User: What surface does my 66-residue minibinder cover on its target, a GCN5-related N-acetyltransferase?

Target: MKVVHVNAEAQRNACLARLCAEVYGQEAGLTPLVVFTGTCSVFFPQEAARLFAAVDGQGKPQALALLVLDEEGEGMAVTHACALDQADAQQRLISELTLKAPLRVEVDNAEQEAFYQKSGIKRWFGGVDGKRIGLGARHPAKSIRELAPTLVLDEALILRRFKHDPKAFEAAKQAFLKGLNDFPQSL

Starting binder: LSEEAKRFLAAFEAMLESMSLEELNKMVVIVRHGKARYGGESPEIHEVFKAMFRLTYKRIREVQKQ

Predicted complex (target, then binder):
Amino acid sequence: MKVVHVNAEAQRNACLARLCAEVYGQEAGLTPLVVFTGTCSVFFPQEAARLFAAVDGQGKPQALALLVLDEEGEGMAVTHACALDQADAQQRLISELTLKAPLRVEVDNAEQEAFYQKSGIKRWFGGVDGKRIGLGARHPAKSIRELAPTLVLDEALILRRFKHDPKAFEAAKQAFLKGLNDFPQSL
Amino acid sequence: LSEEAKRFLAAFEAMLESMSLEELNKMVVIVRHGKARYGGESPEIHEVFKAMFRLTYKRIREVQKQ
């Protein structure tokens, strides 16, 4: 299994659309569209996010992950990740990424923490509201005080723009649907 | 940070005030590439690039709200 940085715009958008659909499901309302649109219009032009896929021997995507920079450019948080056909592909993707990037993860529970620990995230710190932060070996921070915030999308602003600009809203929906329909069978 | 680095960062922040969102997006890429290229030369240079990154994103957020 290989890890691919998906950077060609059409393939990247298609993989991002699929990732949003996998992570949020049908009951998340407009959230997958908001994340898709904001990542494409804000993060990608800033080179603030990178999309990675784990592919099999035929290049078929088996897992996806979105990595987003912090405000100091020091680390990249895994903000969204999923497995596709092979259940273990997500863990293998994260394991490979820990060797190549300064990873940061934030988890809500012990199950998520155990998953990332098994993937090679070995340094753990207490966060806010019972959340925990894990750092990969390449992450330069040595204490929680050295962590800059991960870049975030202003989701409320994006939603407000959809409400007040129906043309932009329709264009966003069409771009998301195109991404889903164009999901590559080989990378 | 040395006083020279502080003066540089103040001038850099002032320069950002005149930039459009498109220019700011390019600036954050320039700062990221500069940090990758030069940020390991000394602890002070590394801290200066981290600060430049923070200031650029601070300004981007201000412009995006307008």

Reply: It covers a largely acidic patch. Binder helix 2 lies against the target's Gln46 and Glu47, while helix 3 runs along a target loop carrying Glu71, Glu72 and Glu74. All structures and outcomes here are computed, so each verdict comes from a prediction and not an experiment.

User: Each design builds on the best so far, the parent sequence. Would glutamate in place of Arg54 bind better or worse?

Reply: Far worse, by prediction. The binder's Arg54, on helix 3, rests against the target's Glu72 and forms a salt bridge with it. Glutamate leaves no reliable binding pose, plausibly because an attraction becomes a repulsion between two acids. Arg54 stays.

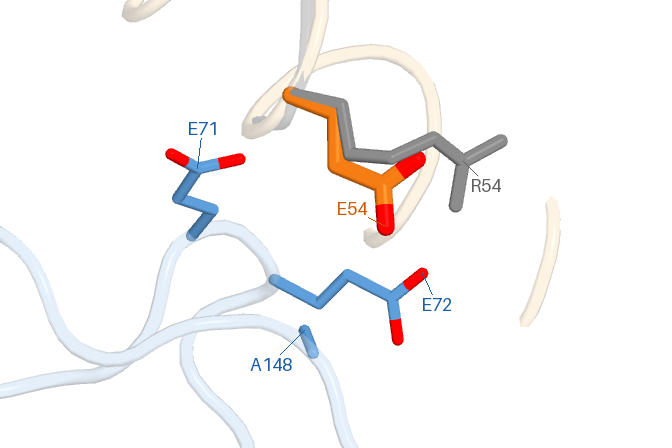
Glutamate in place of Arg54, overlaid on the parent's pose, with the old side chain gray, the new one orange and target residues Glu71, Glu72 and Ala148 blue. In every panel, a dashed line is a polar contact in that particular model; the text counts only contacts that most of the models share.

User: Should I expect threonine in place of Asn25 to boost binding?

Reply: Yes, a boost is predicted. The binder's Asn25, on helix 2, touches and hydrogen-bonds to the target's Gln46. Threonine gives up that bond but fits against both Pro45 and Gln46 of the target, and the binder's His33 gains a hydrogen bond to target Glu47. Threonine's methyl group may suit the nonpolar proline ring. Thr25 joins the parent sequence.

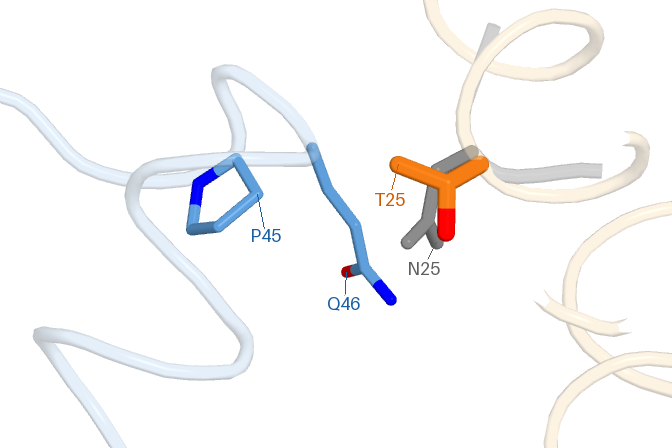
Threonine in place of Asn25, beside the target's Pro45 and Gln46.

User: What do arginines in place of His33 and His46 do to the interaction?

Reply: Nothing notable; the modelled interaction holds. The binder's His33 hydrogen-bonds to target Glu47, and its His46 to target Glu74. The arginines form salt bridges with the same partners, apparently trading one adequate polar contact for another. The histidines stay.

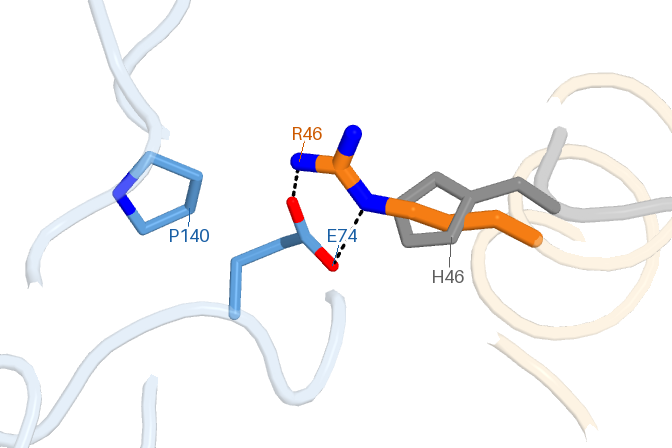
Arginine in place of His46, with the target's Glu74 and Pro140.

User: Sort tryptophan in place of Phe53, with lysine in place of Gln64: stronger binder, weaker binder or no change?

Reply: A much weaker binder is predicted. On binder helix 3, Phe53 sits against the target's Leu69, Glu71, Glu72 and Gly73, while Gln64 grazes the target's Val42 and Leu157. The design cannot be placed with confidence. Tryptophan may be too bulky for the loop, but the replacements' effects cannot be separated. Neither is kept.

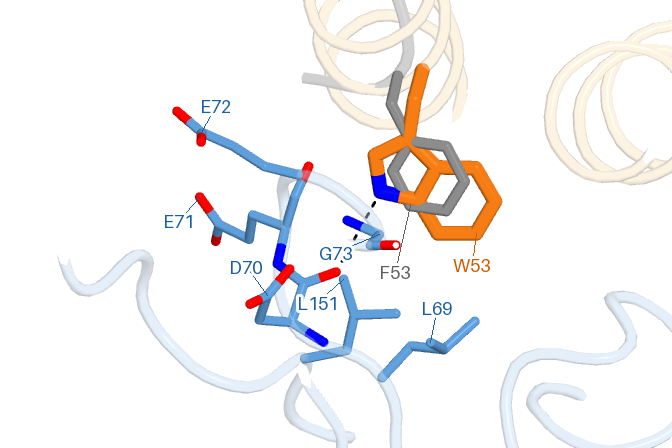
Tryptophan in place of Phe53, with the target's Leu69 through Gly73 and Leu151.

User: Would glutamine in place of Lys50, plus arginine in place of Phe53, bind better or worse than the parent sequence?

Reply: Far worse, according to the prediction. The binder's Lys50 lies against target Glu72 and Glu74, with a salt bridge to the former. Glutamine removes that charge, while arginine puts a charge where the aromatic ring meets the loop. Either could hurt, and there is no dependable pose to inspect. The parent sequence stands.

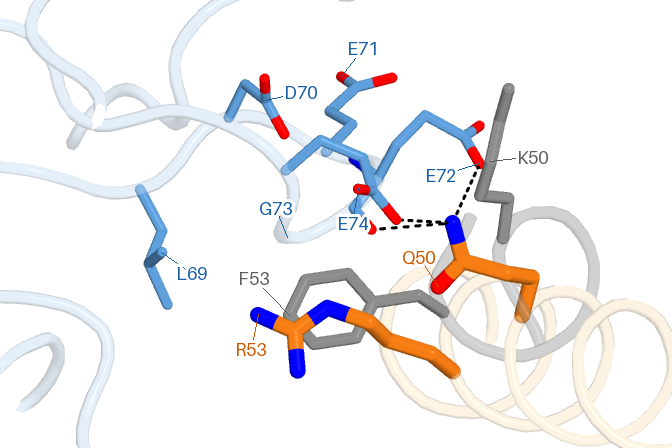
Arginine in place of Phe53 and glutamine in place of Lys50, with the target's Leu69 through Glu74.

User: Should I expect a boost from arginine in place of Lys65?

Reply: No, expect no change. The binder's Lys65, near the end of helix 3, only brushes target Asp154, and arginine makes no lasting contact. A replacement that preserves charge at the rim probably has little to alter. Lys65 stays in the parent sequence.

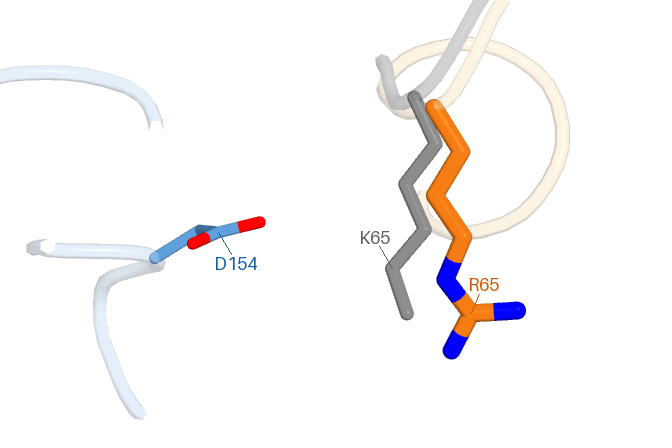
Arginine in place of Lys65, with the target's Asp154.

User: Say what isoleucine in place of Val28 does to the interaction.

Reply: It loosens the predicted interaction. Both side chains, on binder helix 2, lean on the target's Gln46, so the contacts do not explain the decline. Valine stays.

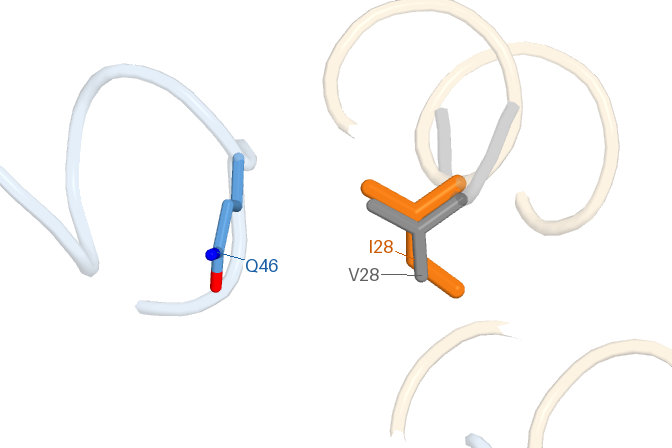
Isoleucine in place of Val28, beside the target's Gln46.

User: Is serine in place of Lys35, with isoleucine in place of Gln64, stronger, weaker or unchanged?

Reply: Much weaker, as modelled. The binder's Lys35 hydrogen-bonds to the backbone of target Gly73 and forms a salt bridge with target Glu74; the short, neutral serine holds neither. The binder's Arg54 also loses a backbone-to-backbone hydrogen bond with target Glu71. New contacts, from binder Ile64 to target Val42 and binder Ile60 to target Gln46, do not compensate. Losing lysine is a plausible cause, though this pair cannot establish it. Both replacements are dropped.

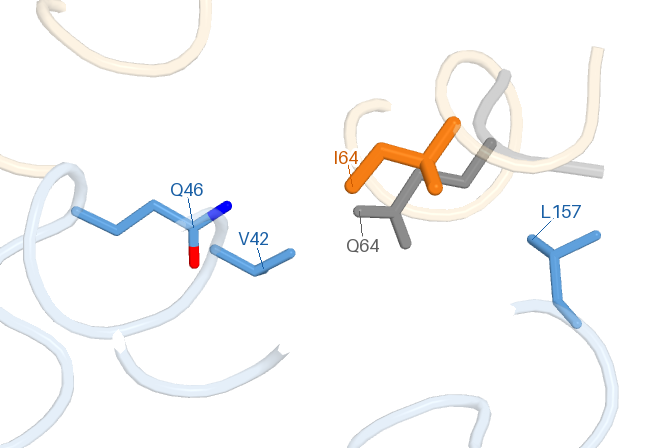
Isoleucine in place of Gln64, with the target's Val42, Gln46 and Leu157.

User: Would methionine in place of Phe53, with arginine in place of Lys65, bind better or worse?

Reply: Better than the parent sequence, by prediction. Methionine rests on target Glu72, a narrower footprint than phenylalanine's, while the binder's Tyr57 gains contact with target Glu71. The binder's Arg65 has no steady partner and makes no difference alone, so methionine is the likelier source of the gain. Its flexible chain may let the helix settle against the loop. Both replacements enter the parent sequence.

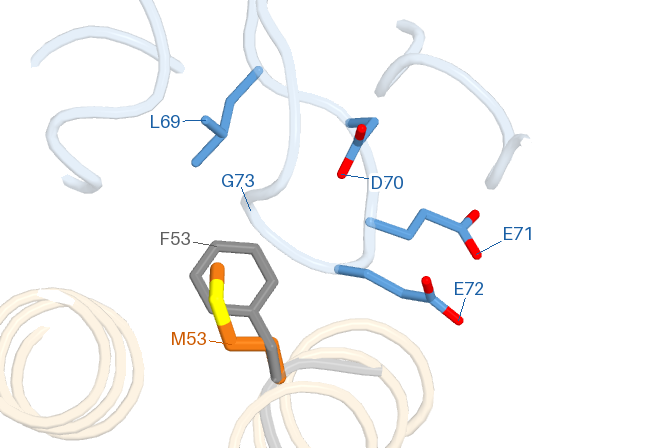
Methionine in place of Phe53, with the target's Leu69 through Gly73.

User: Should I expect leucine in place of Val28, with glycine in place of Met53, to boost binding?

Reply: No, expect a steep decline. Leucine still meets target Gln46, but glycine gives up methionine's contact with target Glu72 and scarcely reaches Glu71. Elsewhere, binder Arg32 loses its salt bridge to target Glu47, binder His46 its packing against target Glu74, and binder Arg54 its backbone bond to target Glu71. The binder's Tyr57 does gain a hydrogen bond to the backbone of target Val152. Glycine can destabilize a helix, but either replacement could be responsible. Neither is kept.

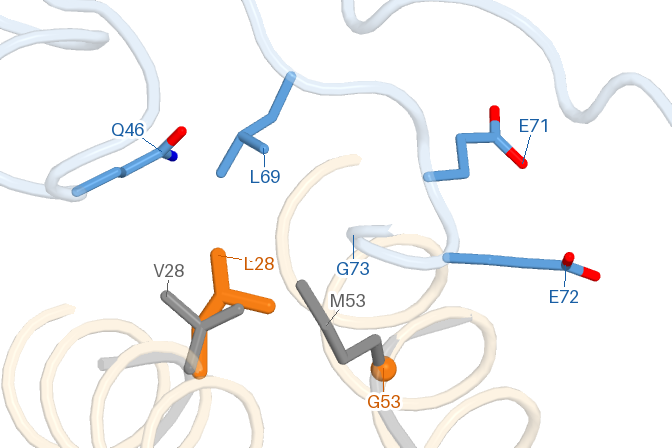
Glycine in place of Met53 and leucine in place of Val28, with the target's Gln46, Leu69 and Glu71 through Gly73.

User: What does leucine in place of Val28 do by itself?

Reply: It greatly loosens the computed interaction. Leucine keeps valine's contact with target Gln46, but the neighbouring binder residue, Val29, loses its own. The longer side chain may shift how helix 2 sits. Leucine alone thus suffices for a large decline, leaving glycine's share in the previous design unknown. Val28 stays.

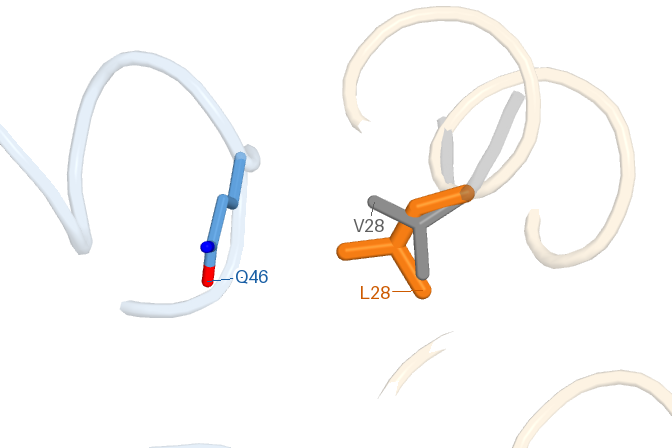
Leucine in place of Val28, beside the target's Gln46.

User: Sort aspartate in place of Glu44: stronger, weaker or no change?

Reply: No change is predicted. Neither acid has a persistent target contact from this spot on binder helix 3, so shortening the side chain probably matters little. The parent sequence keeps Glu44.

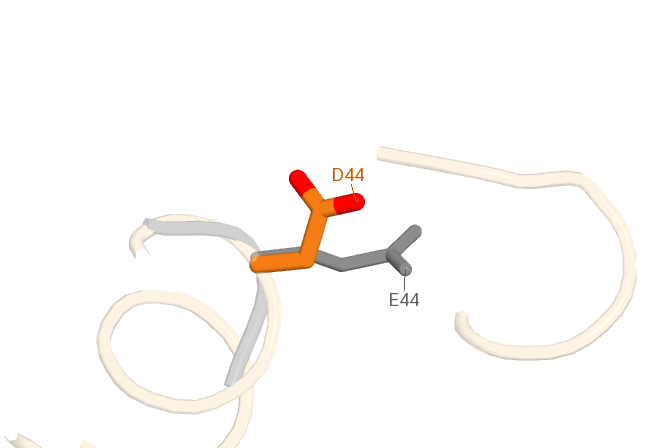
Aspartate in place of Glu44, with no target residue near enough to draw.

User: Would methionine in place of Val28, with histidine in place of Lys50, bind better or worse?

Reply: Far worse in the prediction, with no trustworthy pose. Methionine might crowd target Gln46, where valine fits, while the shorter, mostly neutral histidine is unlikely to reproduce lysine's salt bridge to target Glu72. Their shares are unresolved, and neither carries forward.

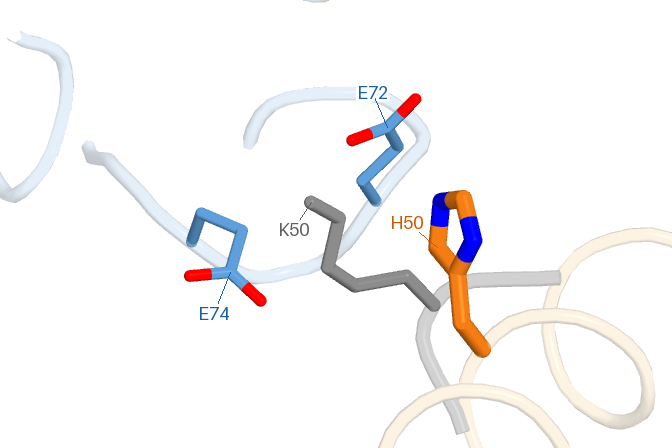
Histidine in place of Lys50, with the target's Glu72 and Glu74.

User: On the current parent sequence, should I expect isoleucine in place of Val28 to boost binding?

Reply: No, expect no change. Isoleucine again touches target Gln46, as valine does. The same replacement is unfavorable in the binder with Phe53 and Lys65, so its effect may depend on the surrounding sequence, though the contacts do not show how. Valine remains.

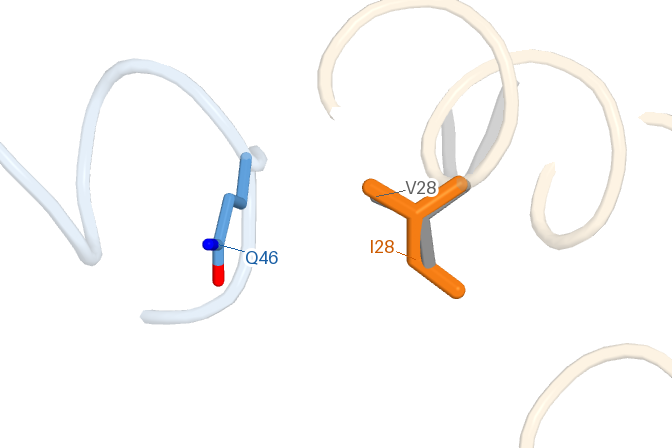
Isoleucine in place of Val28, next to the target's Gln46.

User: Say what glycine in place of Ser18 does to the interaction.

Reply: Nothing notable; the interaction is expected to hold. This position is on binder helix 1, where neither residue steadily engages the target. Ser18 stays.

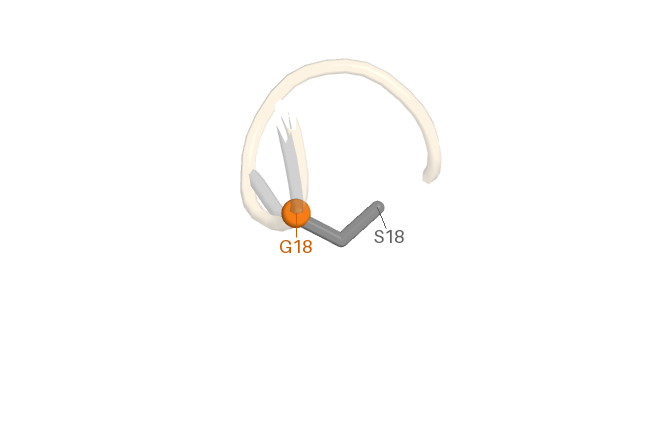
Glycine in place of Ser18, with no target residue within drawing range.

User: Which design is best overall, and what does this target want?

Reply: The best has threonine in place of Asn25, methionine in place of Phe53 and arginine in place of Lys65. It is predicted to bind far better than the start, with a confidently modelled interface.

Final binder: LSEEAKRFLAAFEAMLESMSLEELTKMVVIVRHGKARYGGESPEIHEVFKAMMRLTYKRIREVQRQ

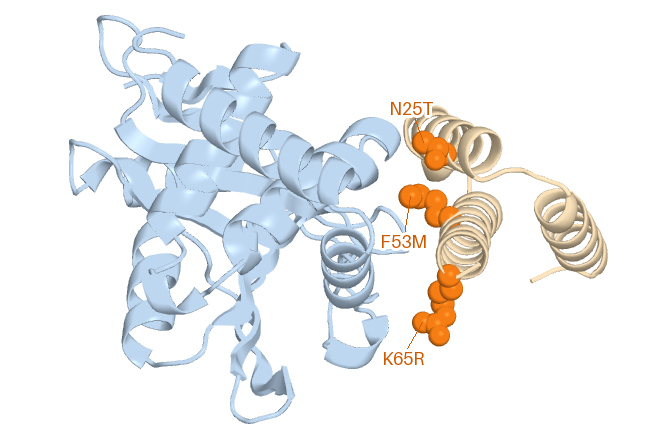
The final complex, with the target pale blue, the binder pale orange and the side chains that differ from the start as orange spheres.

The predictions favor long, positive side chains facing the target's acids. The binder's Arg32, Lys35 and Arg61 pair with target Glu47, Glu74 and Glu71 respectively, while its Lys50 and Arg54 share target Glu72. At binder positions 33 and 46, hydrogen-bonding histidines suffice, and a pair of arginines adds nothing evident.

Among those charges, they favor a close fit without extra bulk: threonine at binder position 25 against target Pro45 and Gln46, valines at 28 and 29 against target Gln46, and flexible, nonpolar methionine at 53 against target Glu72. The binder's Tyr57 covers target Glu71 and Leu151, though no alternative is tried there or at 29, 32 and 61.

They argue most directly against glutamate at binder position 54 and leucine at 28, where even isoleucine is neutral at best. Removing the binder's Lys35 or Lys50, or putting tryptophan, arginine or glycine at 53, also looks risky, although that evidence comes only from paired replacements.